Client: How does a binder hold a site where greasy side chains lie along strands, flanked by charged and polar helices? My target is a Lachnospiraceae transcriptional regulatory protein, C-terminal domain protein.

The target sequence: MVLKRNPEERYMVGELTLYPDRKQVFTGKTEISLTAKEYQLLEYLMRNQGQVLTKENILETIWGVDGQFVVDNTVSVTINRLRRKIEPDGERQGYIQNVFGLGYRIGEKER

The starting nanobody: EVQLVESGGGLVQAGGFLRLSCELRGSISGPVLDAWFRQAPGKEREFVAGMLSSGFYAEFVKGRFTISRDNAKSTVYLQMSSLKPEDTAIYFCARFRLNPSGGIISLDDYWGRGTQVTVSS

Predicted starting complex, target first:
């Protein structure tokens, strides 16, 4: 019999699970391979689940000072690449939502 | 009580300019995002401009608008130039509280009532 212990830190949205200590992401039981920027962006979104992160804050947080040297659409391109990896083919709205063009938030898929 | 009060809207010819003002009455604790949105009839509300440490803008702005802040007057401005009929909308100011990670705590926080901008051809 195993005593109950504090579980490993993780963040969850729908079928997605992110383990920050391992820098690993799963959909269900399947691990998803992400680039460093894609992982950092997903972790930032999931740590702030349900809250809108502005495009400017995403750029600053993920790219830091180097953000001044990236192309204008860097955030949206990275979001789209991330969506393609975490959203299975389907008829439902994805986990990552664009909010008024201000920024993005991650949450449960709408049914 | 917190209130955001817009002014400066009106009717203007295409190619003209307007300066919108948004005065905060009351106080909001902690870091905030100052923002302008707009909504044309039959359209969804859309982001126009935001102010954190500096201004950032929706792509359709294309350098025509500038957001600025006067902390002494608790007022945020939107300087609009090279106005087009497509800019016709109700313009809303908003001020959102931010958590330490930069997330917007609530989108229901503080909105003004809006000011009409009408650009004639």
């Amino acid at each position: 019999m195993v005593l109950k212990r504090n579980p490993e830190e993780r963040y969850m949205v729908g079928e997605l699970t992110l383990y920050p200590d391992r820098k690993q992401v799963f959909t269900g039981k399947t691990e998803i391979s992400l680039t460093a920027k894609e992982y950092q962006l997903l972790e930032y979104l999931m740590r702030n689940q349900g809250q809108v992160l502005t495009k400017e804050n995403i750029l600053e947080t993920i790219w830091g000072v180097d953000g001044q040297f990236v192309v204008d659409n860097t955030v949206s391109v990275t979001i789209n690449r991330l969506r393609r990896k975490i959203e299975p083919d389907g008829e439902r709205q994805g986990y990552i939502q664009n909010v008024f063009g201000l920024g993005y938030r991650i949450g449960e898929k709408e049914r | 009580e917190v209130q955001l009060v817009e002014s400066g809207g009106g009717l203007v010819q295409a190619g003209g300019f307007l300066r919108l003002s948004c005065e905060l009455r009351g106080s909001i604790s902690g870091p905030v995002l100052d923002a302008w949105f707009r909504q044309a009839p039959g359209k969804e509300r859309e982001f126009v401009a935001g102010m954190l440490s500096s201004g950032f803008y929706a792509e359709f702005v294309k350098g025509r608008f500038t957001i600025s802040r006067d902390n002494a007057k608790s007022t945020v401005y939107l300087q609009m130039s090279s106005l087009k009929p497509e800019d016709t909308a109700i313009y809303f100011c908003a001020r959102f509280r931010l958590n330490p990670s930069g997330g917007i705590i609530s989108l229901d926080d503080y909105w003004g009532r809006g000011t009409q901008v009408t650009v004639s051809s």

Consultant: It has to cover the greasy patch while satisfying the polar groups around it. The structures and binding changes here all come from computation, not measurement. Numbering runs sequentially along each chain, not by an antibody scheme, and every edit is in the binder.

Client: Up, down or flat: how does binding move with glutamine in place of Leu52 and methionine in place of Ile104?

Consultant: Far down, by prediction. In CDR2, glutamine trades packing on target Glu56 for hydrogen bonds to target Thr54 and Asn57. In CDR3, methionine keeps isoleucine's contacts with target Val52 and Leu102. Neither edit can be blamed alone.

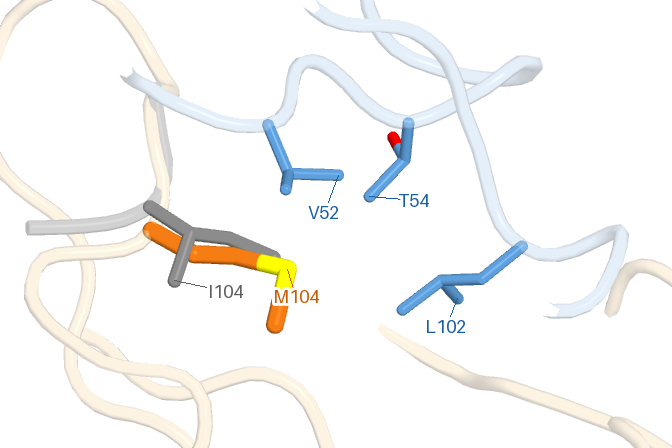
Methionine (orange) in place of Ile104 (gray), with target Val52, Thr54 and Leu102 (blue). Only one of the repeated predictions is pictured each time, with dashes for its possible hydrogen bonds; a bond that most other predictions lack is treated as absent in the text.

Client: How does the mutant with tyrosine in place of Leu33, alanine in place of Gly103 and leucine in place of Ile105 compare with the start?

Consultant: Its predicted affinity is higher, making it the best design so far. In CDR1, tyrosine still covers target Leu102, reaches target Thr54 and Glu56, and hydrogen-bonds to the latter. In CDR3, alanine settles against target Asn48 and Gln51, while position 105 still only grazes that glutamine.

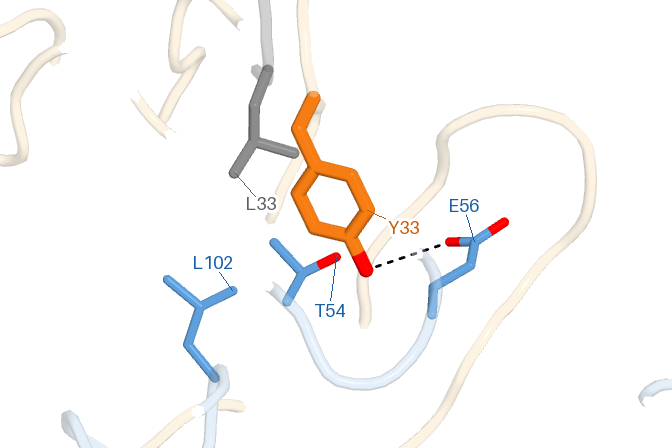
Tyrosine in place of Leu33, with target Thr54, Glu56 and Leu102.

Client: Does restoring leucine in place of Tyr33 weaken or strengthen the grip?

Consultant: Neither; the modelled grip is essentially unchanged, and tyrosine stays. Leucine reaches only target Leu102, but binder Leu52 and Phe56 regain packing, perhaps compensating. The earlier gain therefore probably comes from CDR3.

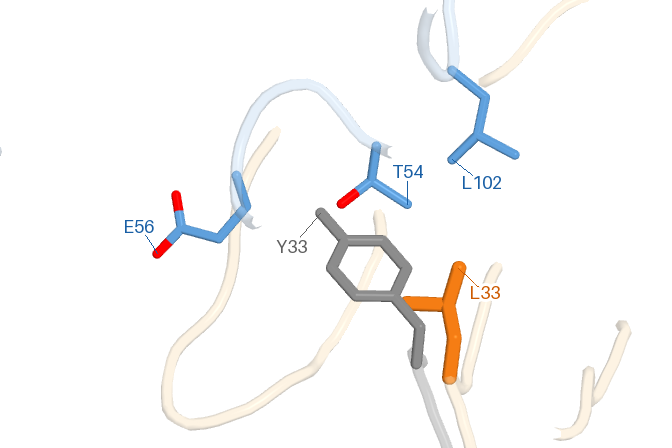
Leucine in place of Tyr33, with target Thr54, Glu56 and Leu102.

Client: Is tryptophan in place of Tyr33, with lysine in place of Leu52 and alanine in place of Ser54, an upgrade?

Consultant: No, a predicted downgrade. Lysine forms a salt bridge with target Glu60, but positions 52 and 54 lose backbone hydrogen bonds to target Glu56. Tryptophan bonds to that glutamate without packing against it. Those losses may outweigh the new charge pair.

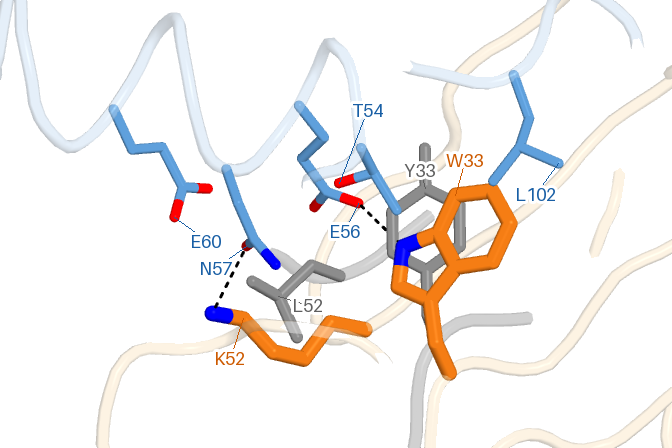
Tryptophan in place of Tyr33 and lysine in place of Leu52, with target Glu56, Asn57 and Glu60.

Client: Up, down or flat for glutamate in place of Asn99 and isoleucine in place of Leu107?

Consultant: Predicted binding goes far down. The original CDR3 residues hydrogen-bond to target Gln51 and rest on target Val52, respectively. The mutant cannot be placed reliably, so there are no new contacts to explain the loss.

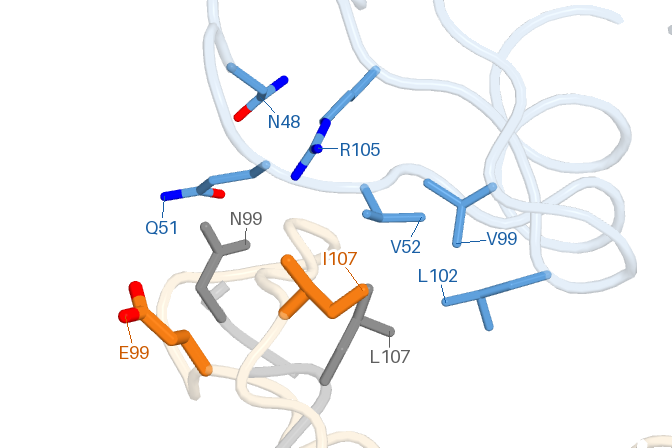
Glutamate in place of Asn99 and isoleucine in place of Leu107, with target Gln51 and Val52.

Client: How does valine in place of Ala103 compare with the best design so far?

Consultant: It falls far short in computed affinity. Packing shifts from target Asn48 to Leu53, and binder Ser101 loses its backbone hydrogen bond to target Tyr44. The branched side chain may crowd the loop.

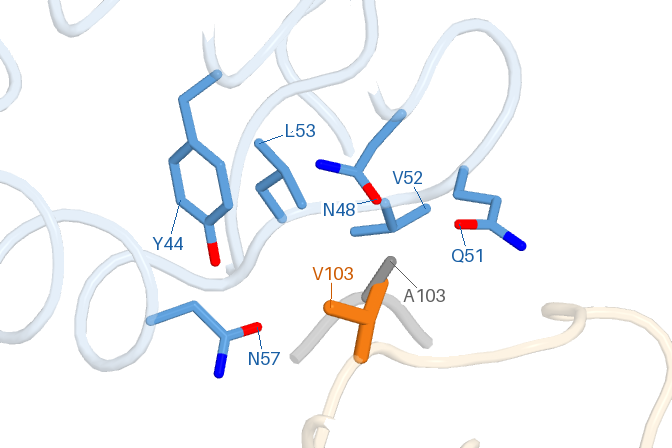
Valine in place of Ala103, with target Tyr44, Asn48, Gln51 and Leu53.

Client: Do serine in place of Gly50, tyrosine in place of Glu59 and isoleucine in place of Phe96 weaken or strengthen the grip?

Consultant: They greatly weaken the expected grip. Tyrosine removes a like charge near target Asp72, but the ring resting on target Leu102 also goes, and serine adds bulk near target Glu56. No dependable bound arrangement emerges, leaving the cause open.

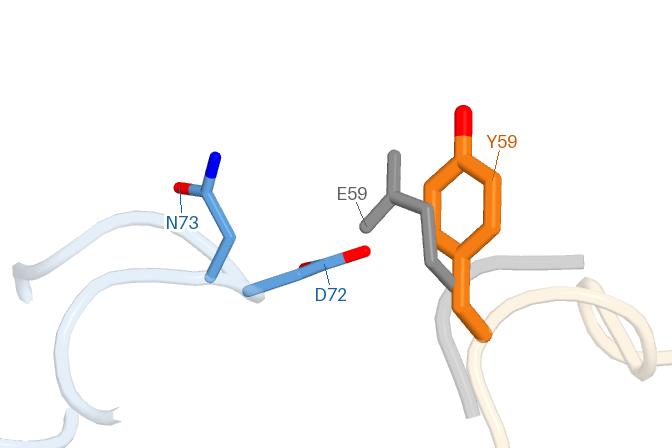
Tyrosine in place of Glu59, with target Asp72 and Asn73.

Client: Is threonine in place of Tyr33 an upgrade?

Consultant: No, a modelled downgrade. Threonine makes no lasting target contact, although CDR2 gains hydrogen bonds to target Glu56. It seems too short to cover target Leu102, as both leucine and tyrosine do.

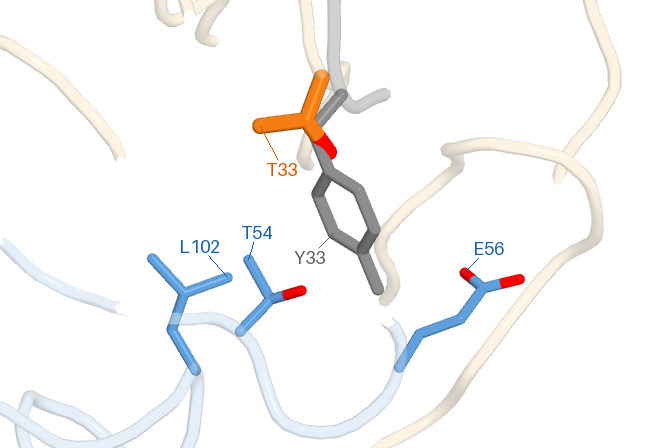
Threonine in place of Tyr33, with target Thr54, Glu56 and Leu102.

Client: Up, down or flat for tyrosine in place of Leu105?

Consultant: Up in predicted binding, and the edit carries forward. Both side chains merely brush target Gln51, and binder Ile104 loses its packing on target Leu102, so the contacts don't explain the gain.

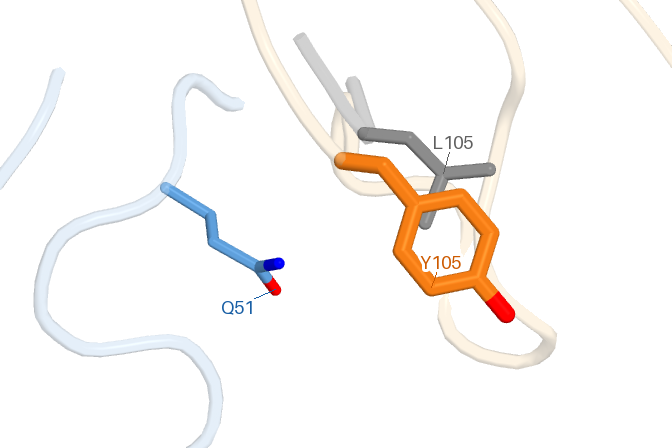
Tyrosine in place of Leu105, with target Gln51.

Client: How does the mutant with tryptophan in place of Tyr33 and phenylalanine in place of Leu107 compare?

Consultant: Its predicted affinity falls far below the best design so far. Phenylalanine leaves target Val52 for target Val99, Phe100 and Leu102. Tryptophan again gives up packing on target Glu56, and CDR2 loses hydrogen bonds to target Glu56 and Glu60. Together, the larger rings may shift the binder.

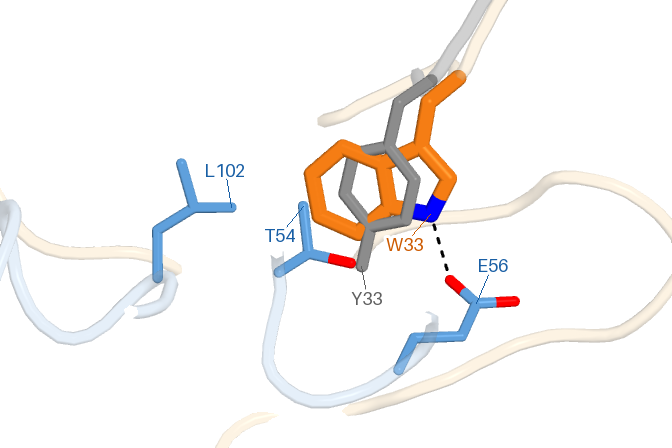
Tryptophan in place of Tyr33, with target Thr54, Glu56 and Leu102.

Client: Does glycine in place of Ala103 weaken or strengthen the grip?

Consultant: It sharply weakens the computed grip. Without the methyl group, packing against target Asn48 fades to a glancing touch. Alanine probably fills a small hollow and may also steady the loop.

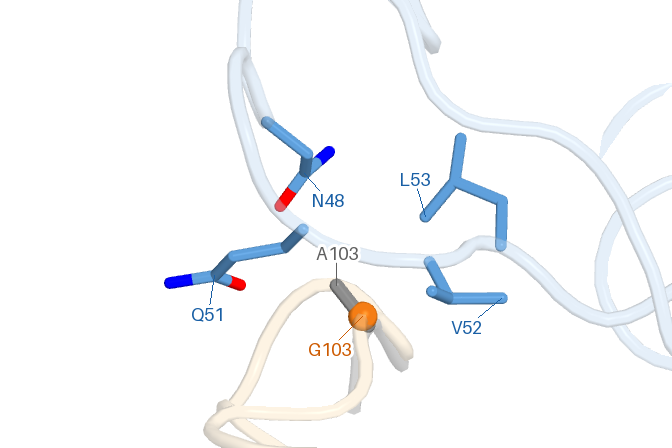
Glycine in place of Ala103, with target Asn48, Gln51, Val52 and Leu53.

Client: Is asparagine in place of Ser54, with arginine in place of Phe96 and valine in place of Ile104, an upgrade?

Consultant: No, a large predicted downgrade, with no trustworthy placement. The old residues contact target Glu56, Leu102 and Val52, respectively. Putting a charge beside that greasy leucine could be costly, but this mutant doesn't isolate it.

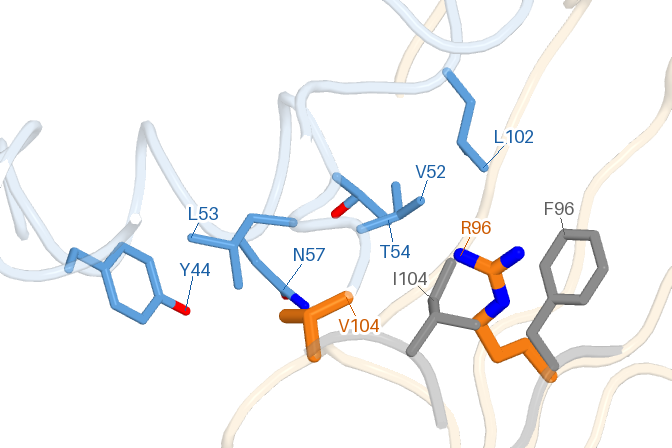
Valine in place of Ile104 and arginine in place of Phe96, overlaid on the earlier pose, with target Val52, Thr54 and Leu102.

Client: Up, down or flat for leucine in place of Tyr33 and aspartate in place of Ser101?

Consultant: Modelled binding goes up, and both edits are kept. In CDR3, aspartate retains the backbone hydrogen bond to target Tyr44 and packs against target Tyr44 and Asn48. Its carboxylate suits this helix, adding a salt bridge to target Arg47, and the residue also hydrogen-bonds to target Asn48. Leucine reaches only target Leu102 and is neutral alone in the earlier mutant, so aspartate is the likelier contributor.

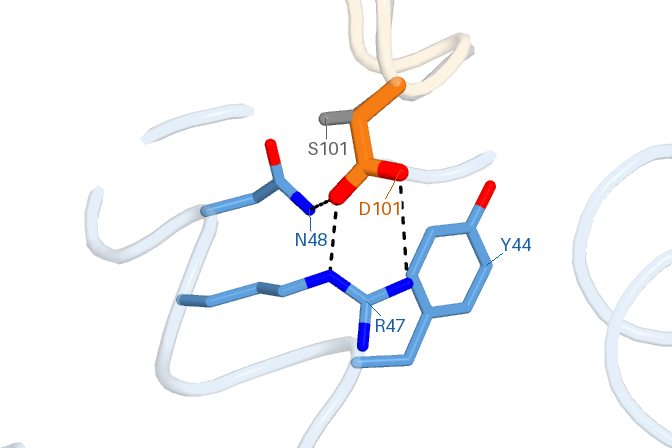
Aspartate in place of Ser101, with target Tyr44, Arg47 and Asn48.

Client: How does the mutant with serine in place of Asp101, isoleucine in place of Tyr105 and threonine in place of Asp108 compare?

Consultant: It falls short of the best design so far in expected affinity. Serine keeps the backbone bond but loses target Arg47 and Asn48. That plausibly matters, though positions 105 and 108, with little or no target contact, could act indirectly.

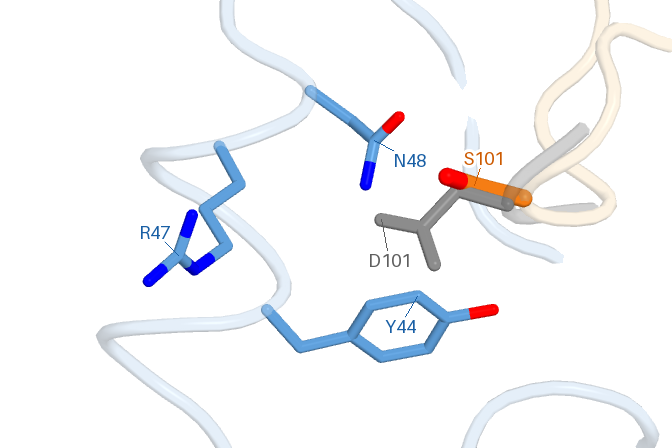
Serine in place of Asp101, with target Tyr44, Arg47 and Asn48.

Client: Do glycine in place of Asn99 and proline in place of Asp101 weaken or strengthen the grip?

Consultant: They severely weaken the predicted grip. Glycine drops the hydrogen bonds to target Asn48 and Gln51. Proline still lies against target Tyr44 and Asn48 but forms neither hydrogen bonds nor the salt bridge, suggesting that packing alone is insufficient here.

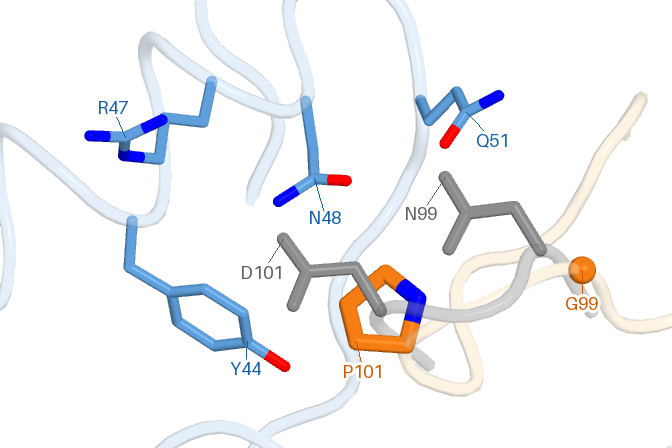
Glycine in place of Asn99 and proline in place of Asp101, with target Tyr44, Arg47, Asn48 and Gln51.

Client: Is tyrosine in place of Ala103 an upgrade?

Consultant: No, a steep computed downgrade. The ring reaches target Tyr44 and Asn57, but binder Asp101 loses its hold on that tyrosine, and binder Asn99 its bond to target Asn48. It appears to gain contacts by displacing its neighbours.

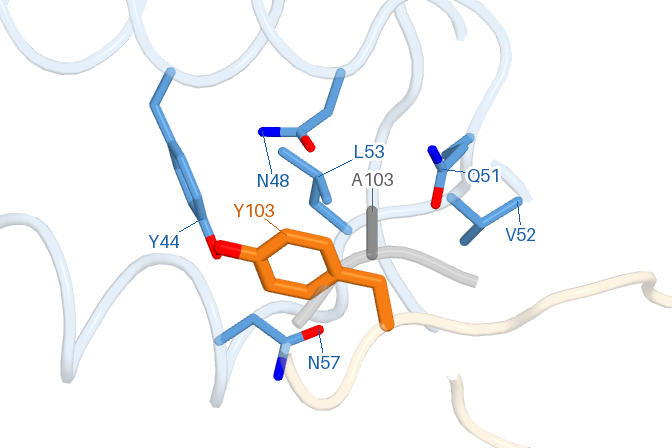
Tyrosine in place of Ala103, with target Tyr44, Asn48, Leu53 and Asn57.

Client: Up, down or flat for serine in place of Ala103 and valine in place of Leu107?

Consultant: Far down, by prediction. Valine still meets target Val52, but serine only skims target Asn48 and Leu53, where alanine packs. Binder Asn99 and Asp101 also lose hydrogen bonds. A hydroxyl may suit this spot poorly, though valine could share the blame.

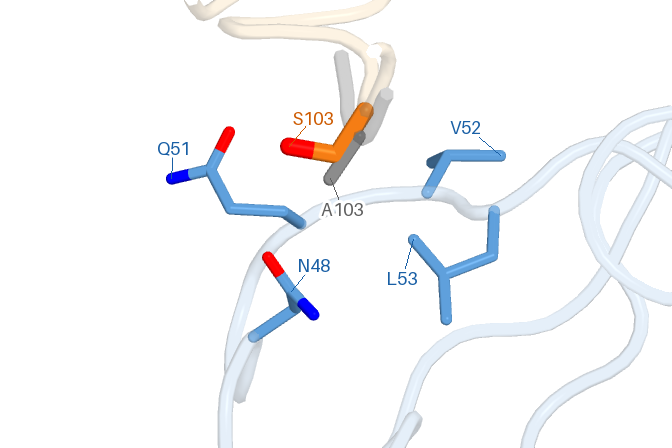
Serine in place of Ala103, with target Asn48, Gln51, Val52 and Leu53.

Client: Which design is best overall?

Consultant: The one with aspartate in place of Ser101, alanine in place of Gly103 and tyrosine in place of Ile105, with position 33 back at leucine. It is predicted to bind far better than the start, through a confidently modelled interface.

Its sequence: EVQLVESGGGLVQAGGFLRLSCELRGSISGPVLDAWFRQAPGKEREFVAGMLSSGFYAEFVKGRFTISRDNAKSTVYLQMSSLKPEDTAIYFCARFRLNPDGAIYSLDDYWGRGTQVTVSS

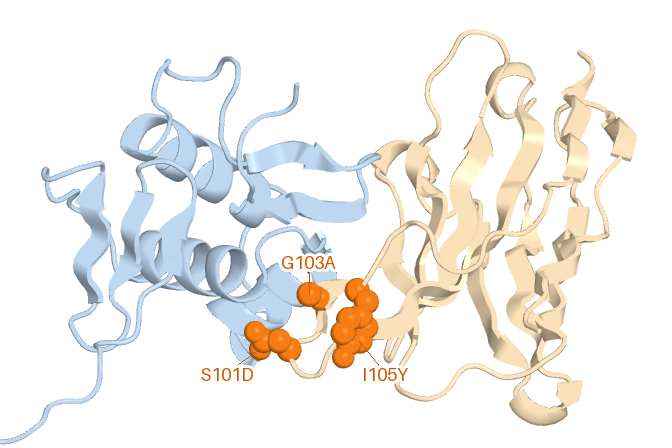
The final complex, with the target pale blue, the binder pale orange and side chains that differ from the start as orange spheres.

Client: What does this target want from a binder?

Consultant: The predictions favor a closely fitted CDR3. That means aspartate at 101 facing target Arg47, asparagine at 99 bonding to target Asn48 and Gln51, and alanine at 103, where glycine seems too small and valine and tyrosine too large. Tyrosine is favored over leucine at 105, for unclear reasons.

Along the strands, they favor nonpolar cover, with binder Ile104 and Leu107 on target Val52, and leucine or tyrosine at 33 on target Leu102. Binder Phe37, Phe47 and Phe56, never varied, surround that same leucine. Backbone hydrogen bonds join binder Ile104 to target Val52 and binder Phe47 to target Phe100.

They argue against threonine at 33 and resizing 103, and, less certainly because the edits come in groups, against disturbing 52, 96, 99 or 107. Above all, they disfavor new contacts that cost the hydrogen bonds CDR3 already makes.